The starting design is an antibody Fv that sits against a largely helical surface of an HTH TetR-type domain-containing protein from Actinomycetes. Every structure and binding outcome described here is computed, not measured.

Target sequence: MDQRLARGARTRRRIARHGVDVASLEGLEGLSIGRLATDLRLSKSGVQTLFKTKENLQLAVAEAAREAFTEAVIRPAGTAPPGPPGRVPPGCAR

Starting design, numbered sequentially along each chain: VH: EVQLVESGGGLVQPGGSLRLSCAASGYTINYYSTHWVRQAPGKGLEWVARVYKEIDDTSYNQKFKGRFTLSVDNSKNTAYLQMNSLRAEDTAVYYCARGLLQWWGQGTLVTVSS VL: DIQMTQSPSSLSASVGDRVTITCRSSQSLLHSDGKNYLHWYQQKPGKAPKLLIYTASKLQSGVPSRFSGSGSGTDFTLTISSLQPEDFATYFCSQYLELPFTFGQGTKVEIK

Heavy-chain S33 hydrogen-bonds to target D21, while heavy-chain Y52, E54 and I55 meet the basic stretch from target R13 to H18. Heavy-chain L100 and Q102 and light-chain Y54 gather around target L25. Light-chain K35 forms a salt bridge with target E26, and light-chain H31, Y37 and Y96 surround target R35. Each variant is built on, and compared with, the best design so far, called the template.

Per the model, heavy-chain Y32W+G99S probably boosts affinity. Tyrosine 32 rests on target V20 alone, whereas the larger tryptophan also reaches S24 and A68. Glycine 99 only grazes target D21, and serine adds a hydroxyl that hydrogen-bonds to it. Either gain could be responsible, and both substitutions enter the template.

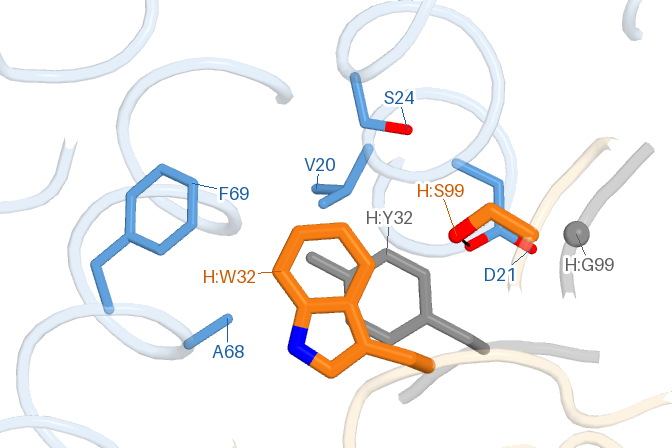
Heavy-chain Y32W+G99S, with old side chains in gray, new ones in orange, and target V20, D21, S24, A68 and F69 in blue. In every panel, a dashed line is a polar contact in that particular model; the description keeps to bonds found in a majority of the models.

Given heavy-chain T28Y+I55K+Q102T, the variant is expected to fall far short of the template in binding. In the template, T28 skims target E71 and A72, I55 lies against R14 and R17, and Q102 hydrogen-bonds to S24. The variant cannot be placed reliably, so its contacts are unknown, though a lysine beside these arginines could well be repelled.

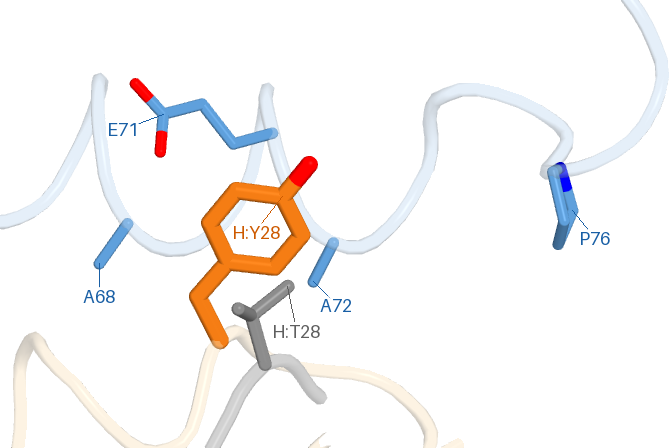
Heavy-chain T28Y with target A68, E71, A72 and P76.

Following heavy-chain Y52W+E54Y, the complex is predicted to be about equally stable. Tryptophan 52 adds contact with target H18 but loses the tyrosine's hydrogen bond to the R17 backbone. Tyrosine 54 trades the glutamate's salt bridges with target R13 and R17 for hydrogen bonds to R17, A64 and E67. Gains and losses may cancel, and the template is unchanged.

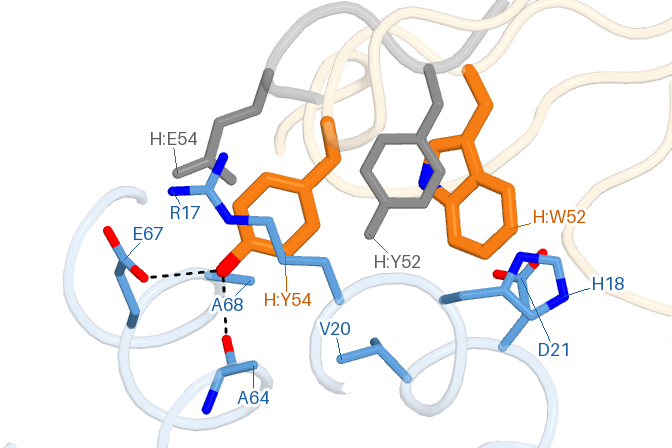
Heavy-chain Y52W+E54Y with target R17, H18, D21, A64 and E67.

If heavy-chain W32D+Q102L and light-chain D33Q are introduced, the computed verdict is severe impairment of binding. No dependable structure emerges. Aspartate replaces a broad ring over target V20 and A68 with a charge, plausibly a poor match for a nonpolar patch. Leucine cannot repeat the side-chain hydrogen bond from Q102 to target S24, and the bond from D33 to target S32 may also suffer.

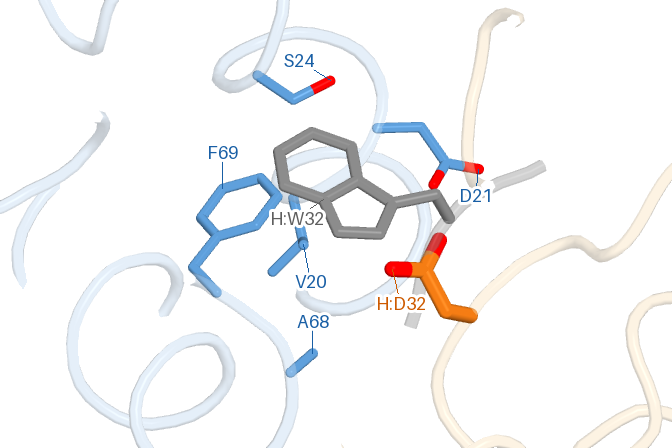
Heavy-chain W32D with target V20, D21, S24, A68 and F69.

With light-chain Y96F+L97M introduced, predicted affinity falls sharply. The template's Y96 hydrogen-bonds to target E26 and, through its backbone, to R35, while L97 only brushes R35 and D39. Phenylalanine lacks the hydroxyl needed for the E26 bond, but without a trustworthy pose this explanation is tentative.

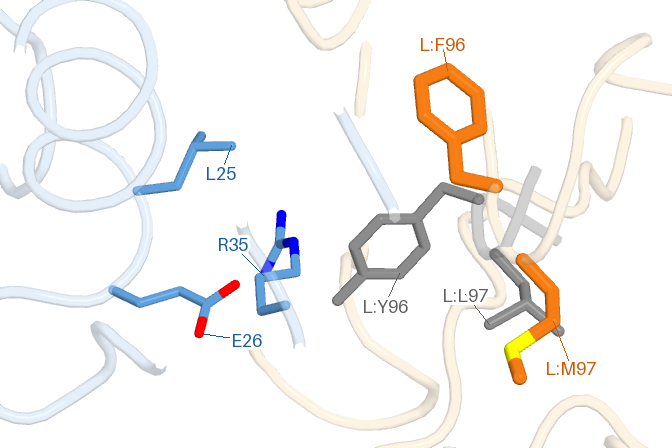
Light-chain Y96F+L97M with target L25, E26 and R35.

Per the model, heavy-chain Y27F+I55M+L100A probably lowers affinity a great deal. Y27 is peripheral in the template, but I55 leans on target R14 and R17, and L100 covers V22 and L25. Alanine may be too small for that hydrophobic pair, although the variant's placement is too uncertain to confirm it.

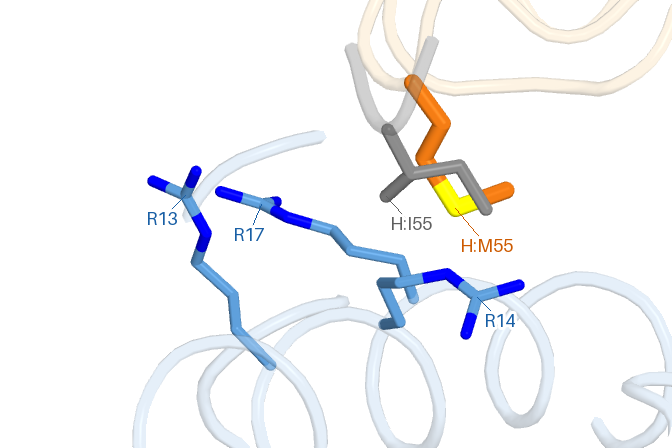
Heavy-chain I55M with target R13, R14 and R17.

Given heavy-chain W32Y+Y52F and light-chain H31F, the variant is expected to surpass the template in binding. The pose shifts, and the restored Y32 touches only target V20. F52 gives up the hydrogen bond to target R17 and lies against H18 and D21. Light-chain F31 still covers target G34 and R35, and meets T38 by packing instead of hydrogen bonding.

Elsewhere, heavy-chain I55 gains a backbone hydrogen bond to target R14, and heavy-chain S99 and Q102 gain bonds to S24, although heavy-chain D57 loses a salt bridge with R14. The benefit may come from this overall reseating. The variant becomes the template, with S99 retained.

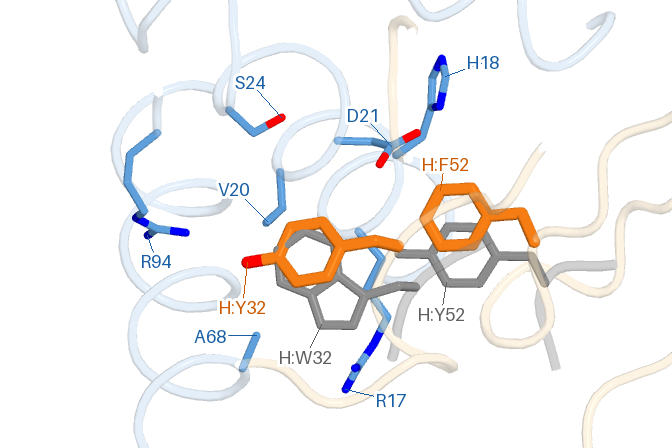
Heavy-chain W32Y+Y52F with target R17, H18, V20, D21, S24 and A68.

Following heavy-chain E54D and light-chain T55N, the modelled complex is about as stable as before. The shorter aspartate keeps the salt bridge with target R17, and asparagine hydrogen-bonds to target E26, which threonine scarcely reaches. The pose shifts, and the new bond brings no evident net benefit, so neither substitution is kept.

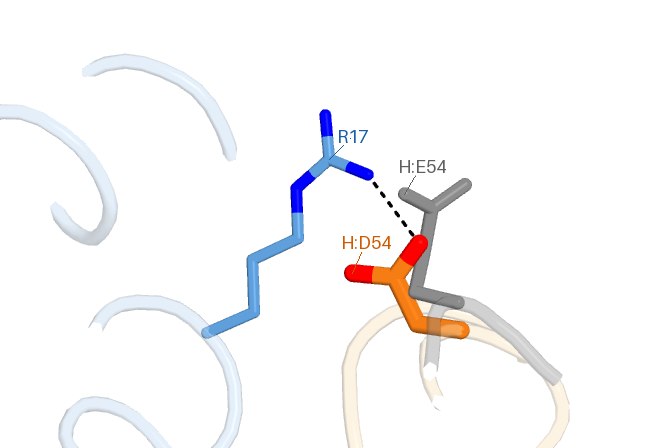
Heavy-chain E54D with target R17.

If heavy-chain Y32F and light-chain Y37F are introduced, the predicted verdict for binding is essentially no change. The rings still rest on target V20 and R35, respectively, suggesting that their hydroxyls are dispensable. A shift in pose exchanges some contacts elsewhere, and the template keeps both tyrosines.

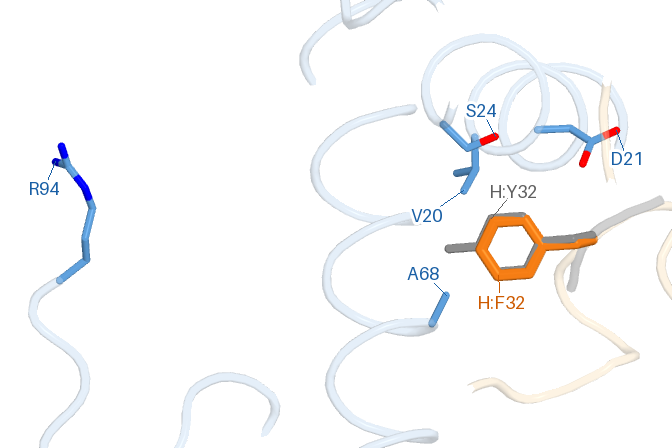
Heavy-chain Y32F with target V20, D21, S24 and A68.

With light-chain Y54A+Y96W introduced, computed affinity drops steeply. Alanine 54 still touches target L25 but no longer E26. Tryptophan 96 keeps the backbone hydrogen bond to target R35 but loses the bond to E26. The pose also shifts, drawing heavy-chain Y31 off target A68 and E71 and heavy-chain Y32 off V20. Loosening the hold on E26 may unsettle the wider interface.

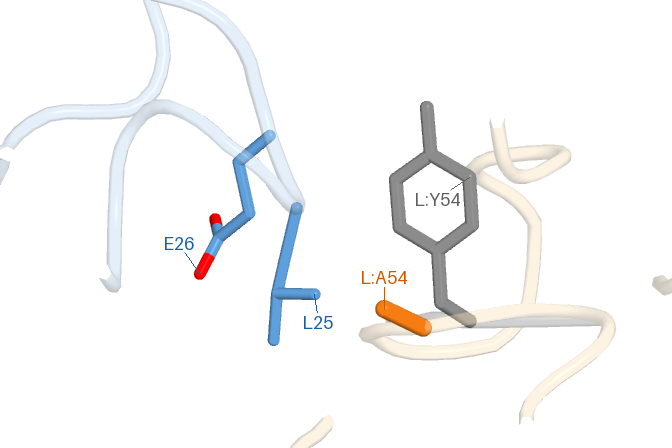
Light-chain Y54A with target L25 and E26.

Per the model, heavy-chain S99Y with light-chain F31W+Y37D probably weakens binding greatly. No reliable pose results, so only the old contacts offer clues. Tyrosine may be too bulky where S99 hydrogen-bonds to target D21 and S24. Around target R35, one ring grows and another is removed, and any attraction to the new aspartate apparently fails to compensate.

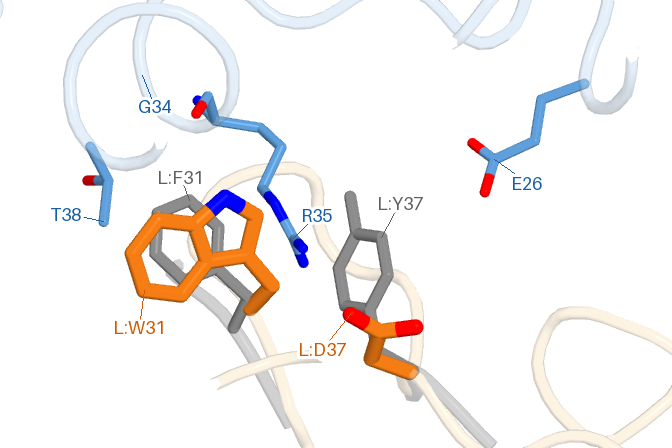
Light-chain F31W+Y37D, laid onto the template's pose, with target E26, G34, R35 and T38.

Given heavy-chain L100E and light-chain Y54W, the variant is expected to bind far less well than the template. L100 normally nestles against target V22, L25 and E26, where glutamate would face both nonpolar side chains and a like charge. That may be why the antibody adopts a different pose, with E100 beside target T53 and W54 making no consistent contact.

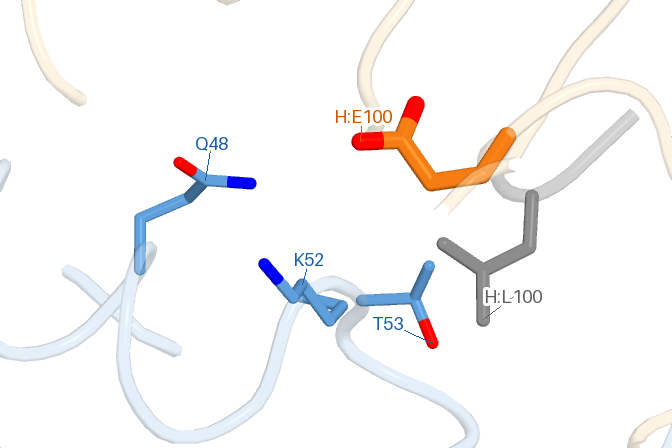
Heavy-chain L100E, with the template laid onto the variant's pose, beside target Q48, K52 and T53.

Following heavy-chain T28I and light-chain Y37L+Y96F, the complex is predicted to be much less stable. T28 lies at the rim, near target E71, A72 and R75. The light-chain substitutions remove a ring from target R35 and the hydroxyl that binds E26. The new arrangement is unresolved, but the result fits a role for that hydroxyl, which no variant tests alone.

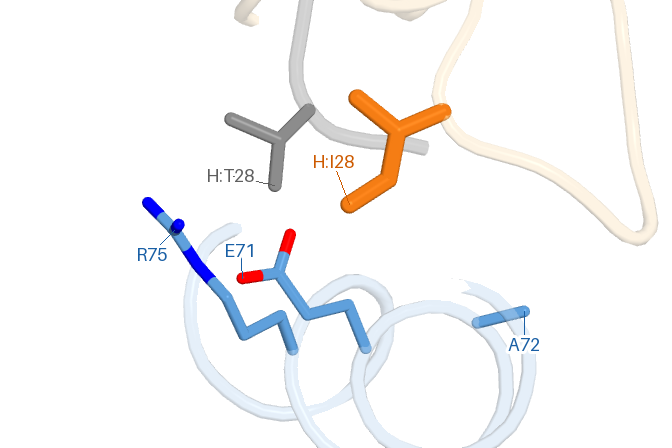
Heavy-chain T28I with target E71, A72 and R75.

If heavy-chain N30S+Q102G is introduced, the computed verdict for binding is improvement. Position 30 has no lasting target contact before or after. Glycine 102 forfeits the glutamine's hydrogen bonds to target S24 and hardly reaches L25, so the direct contacts do not explain the gain. Removing the side chain may let the rest of the interface settle: heavy-chain Y32 now meets target S24 and heavy-chain I55 adds R17 and H18, although heavy-chain Y31 leaves R17 and light-chain Y54 leaves L25. Both substitutions join the template.

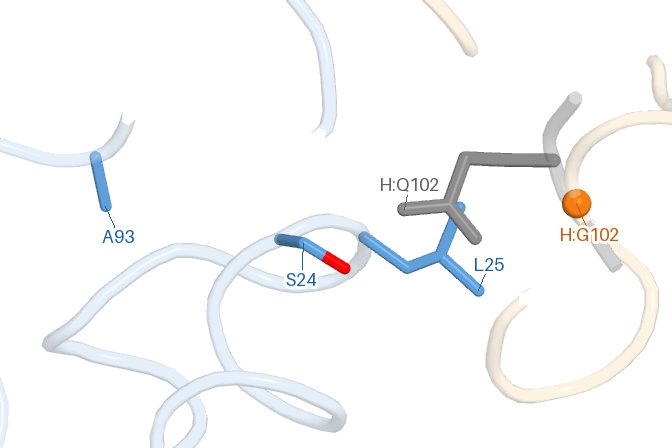
Heavy-chain Q102G with target S24, L25 and A93.

With heavy-chain Y32F+E54D+S99A introduced, predicted affinity falls. F32 widens its contact to target D21 and F69, and D54 preserves the salt bridge with R17. Alanine 99 loses the serine's hydrogen bonds to target D21 and S24, and heavy-chain R98 also lets go of S24. Since Y32F and E54D each appear in an earlier neutral variant, S99A is the likeliest cause.

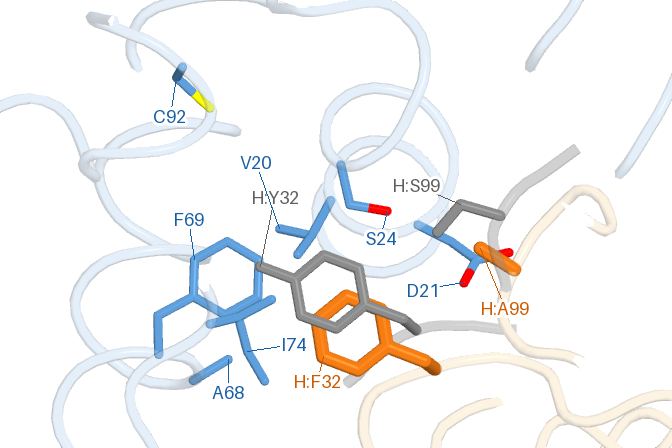
Heavy-chain Y32F+S99A with target V20, D21, S24, A68 and F69.

Per the model, heavy-chain R98I with light-chain H39Y probably reduces affinity drastically. Isoleucine cannot reproduce the arginine's hydrogen bond to target S24, and tyrosine adds bulk where H39 just reaches target L25. With no credible placement for the variant, either could be at fault, and neither is kept.

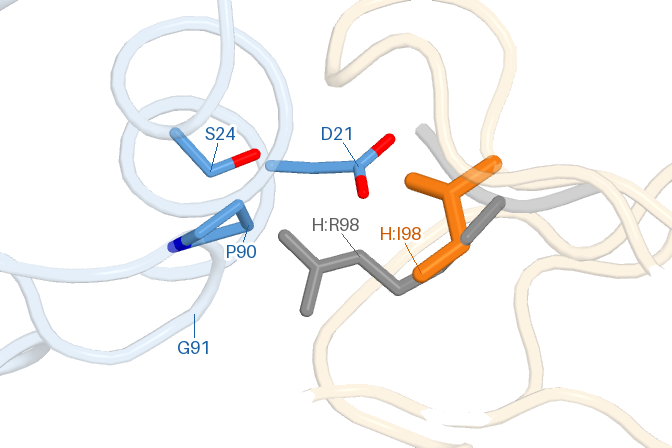
Heavy-chain R98I, laid onto the template's pose, with target D21, S24, P90 and G91.

The best design overall carries heavy-chain N30S+Y52F+G99S+Q102G and light-chain H31F. Its interface is modelled with confidence, and it is predicted to bind far better than the starting design.

Final design: VH: EVQLVESGGGLVQPGGSLRLSCAASGYTISYYSTHWVRQAPGKGLEWVARVFKEIDDTSYNQKFKGRFTLSVDNSKNTAYLQMNSLRAEDTAVYYCARSLLGWWGQGTLVTVSS VL: DIQMTQSPSSLSASVGDRVTITCRSSQSLLFSDGKNYLHWYQQKPGKAPKLLIYTASKLQSGVPSRFSGSGSGTDFTLTISSLQPEDFATYFCSQYLELPFTFGQGTKVEIK

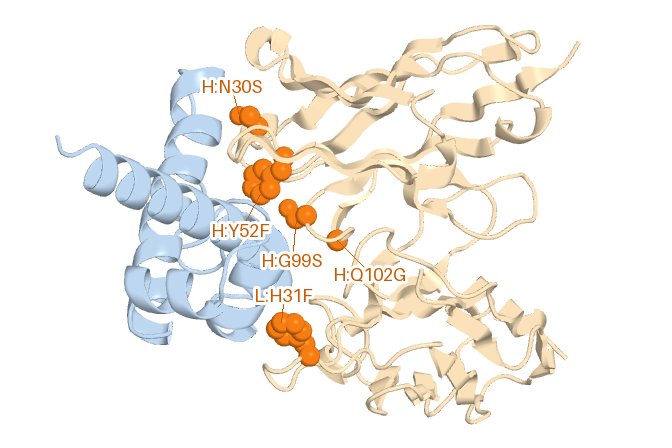
The final complex, with the target in pale blue, the binder in pale orange, and side chains that differ from the start as orange spheres.

Against this target, the predictions favor hydrogen-bond donors facing target D21 and S24, supplied by small serines at heavy-chain 33 and 99 and arginine at heavy-chain 98. Around them they favor an aromatic ring at heavy-chain 32 over target V20, another at heavy-chain 52 by H18 and D21, and leucine at heavy-chain 100 on V22 and L25. Heavy-chain 102 can be as small as glycine. Target R14 and R17 suit isoleucine at heavy-chain 55 and an acid at heavy-chain 54, although tyrosine there is tolerated alongside heavy-chain W52.

On the light chain, the predictions favor rings at 31 and 37 against target R35, with K35, Y54 and Y96 holding target E26. They disfavor designs that put acids on the nonpolar patches or lysine beside the target's arginines, shrink heavy-chain L100, replace heavy-chain S99 with alanine or a bulky ring, or strip away the contacts with target E26. Because every variant combines substitutions, each of these preferences remains an inference.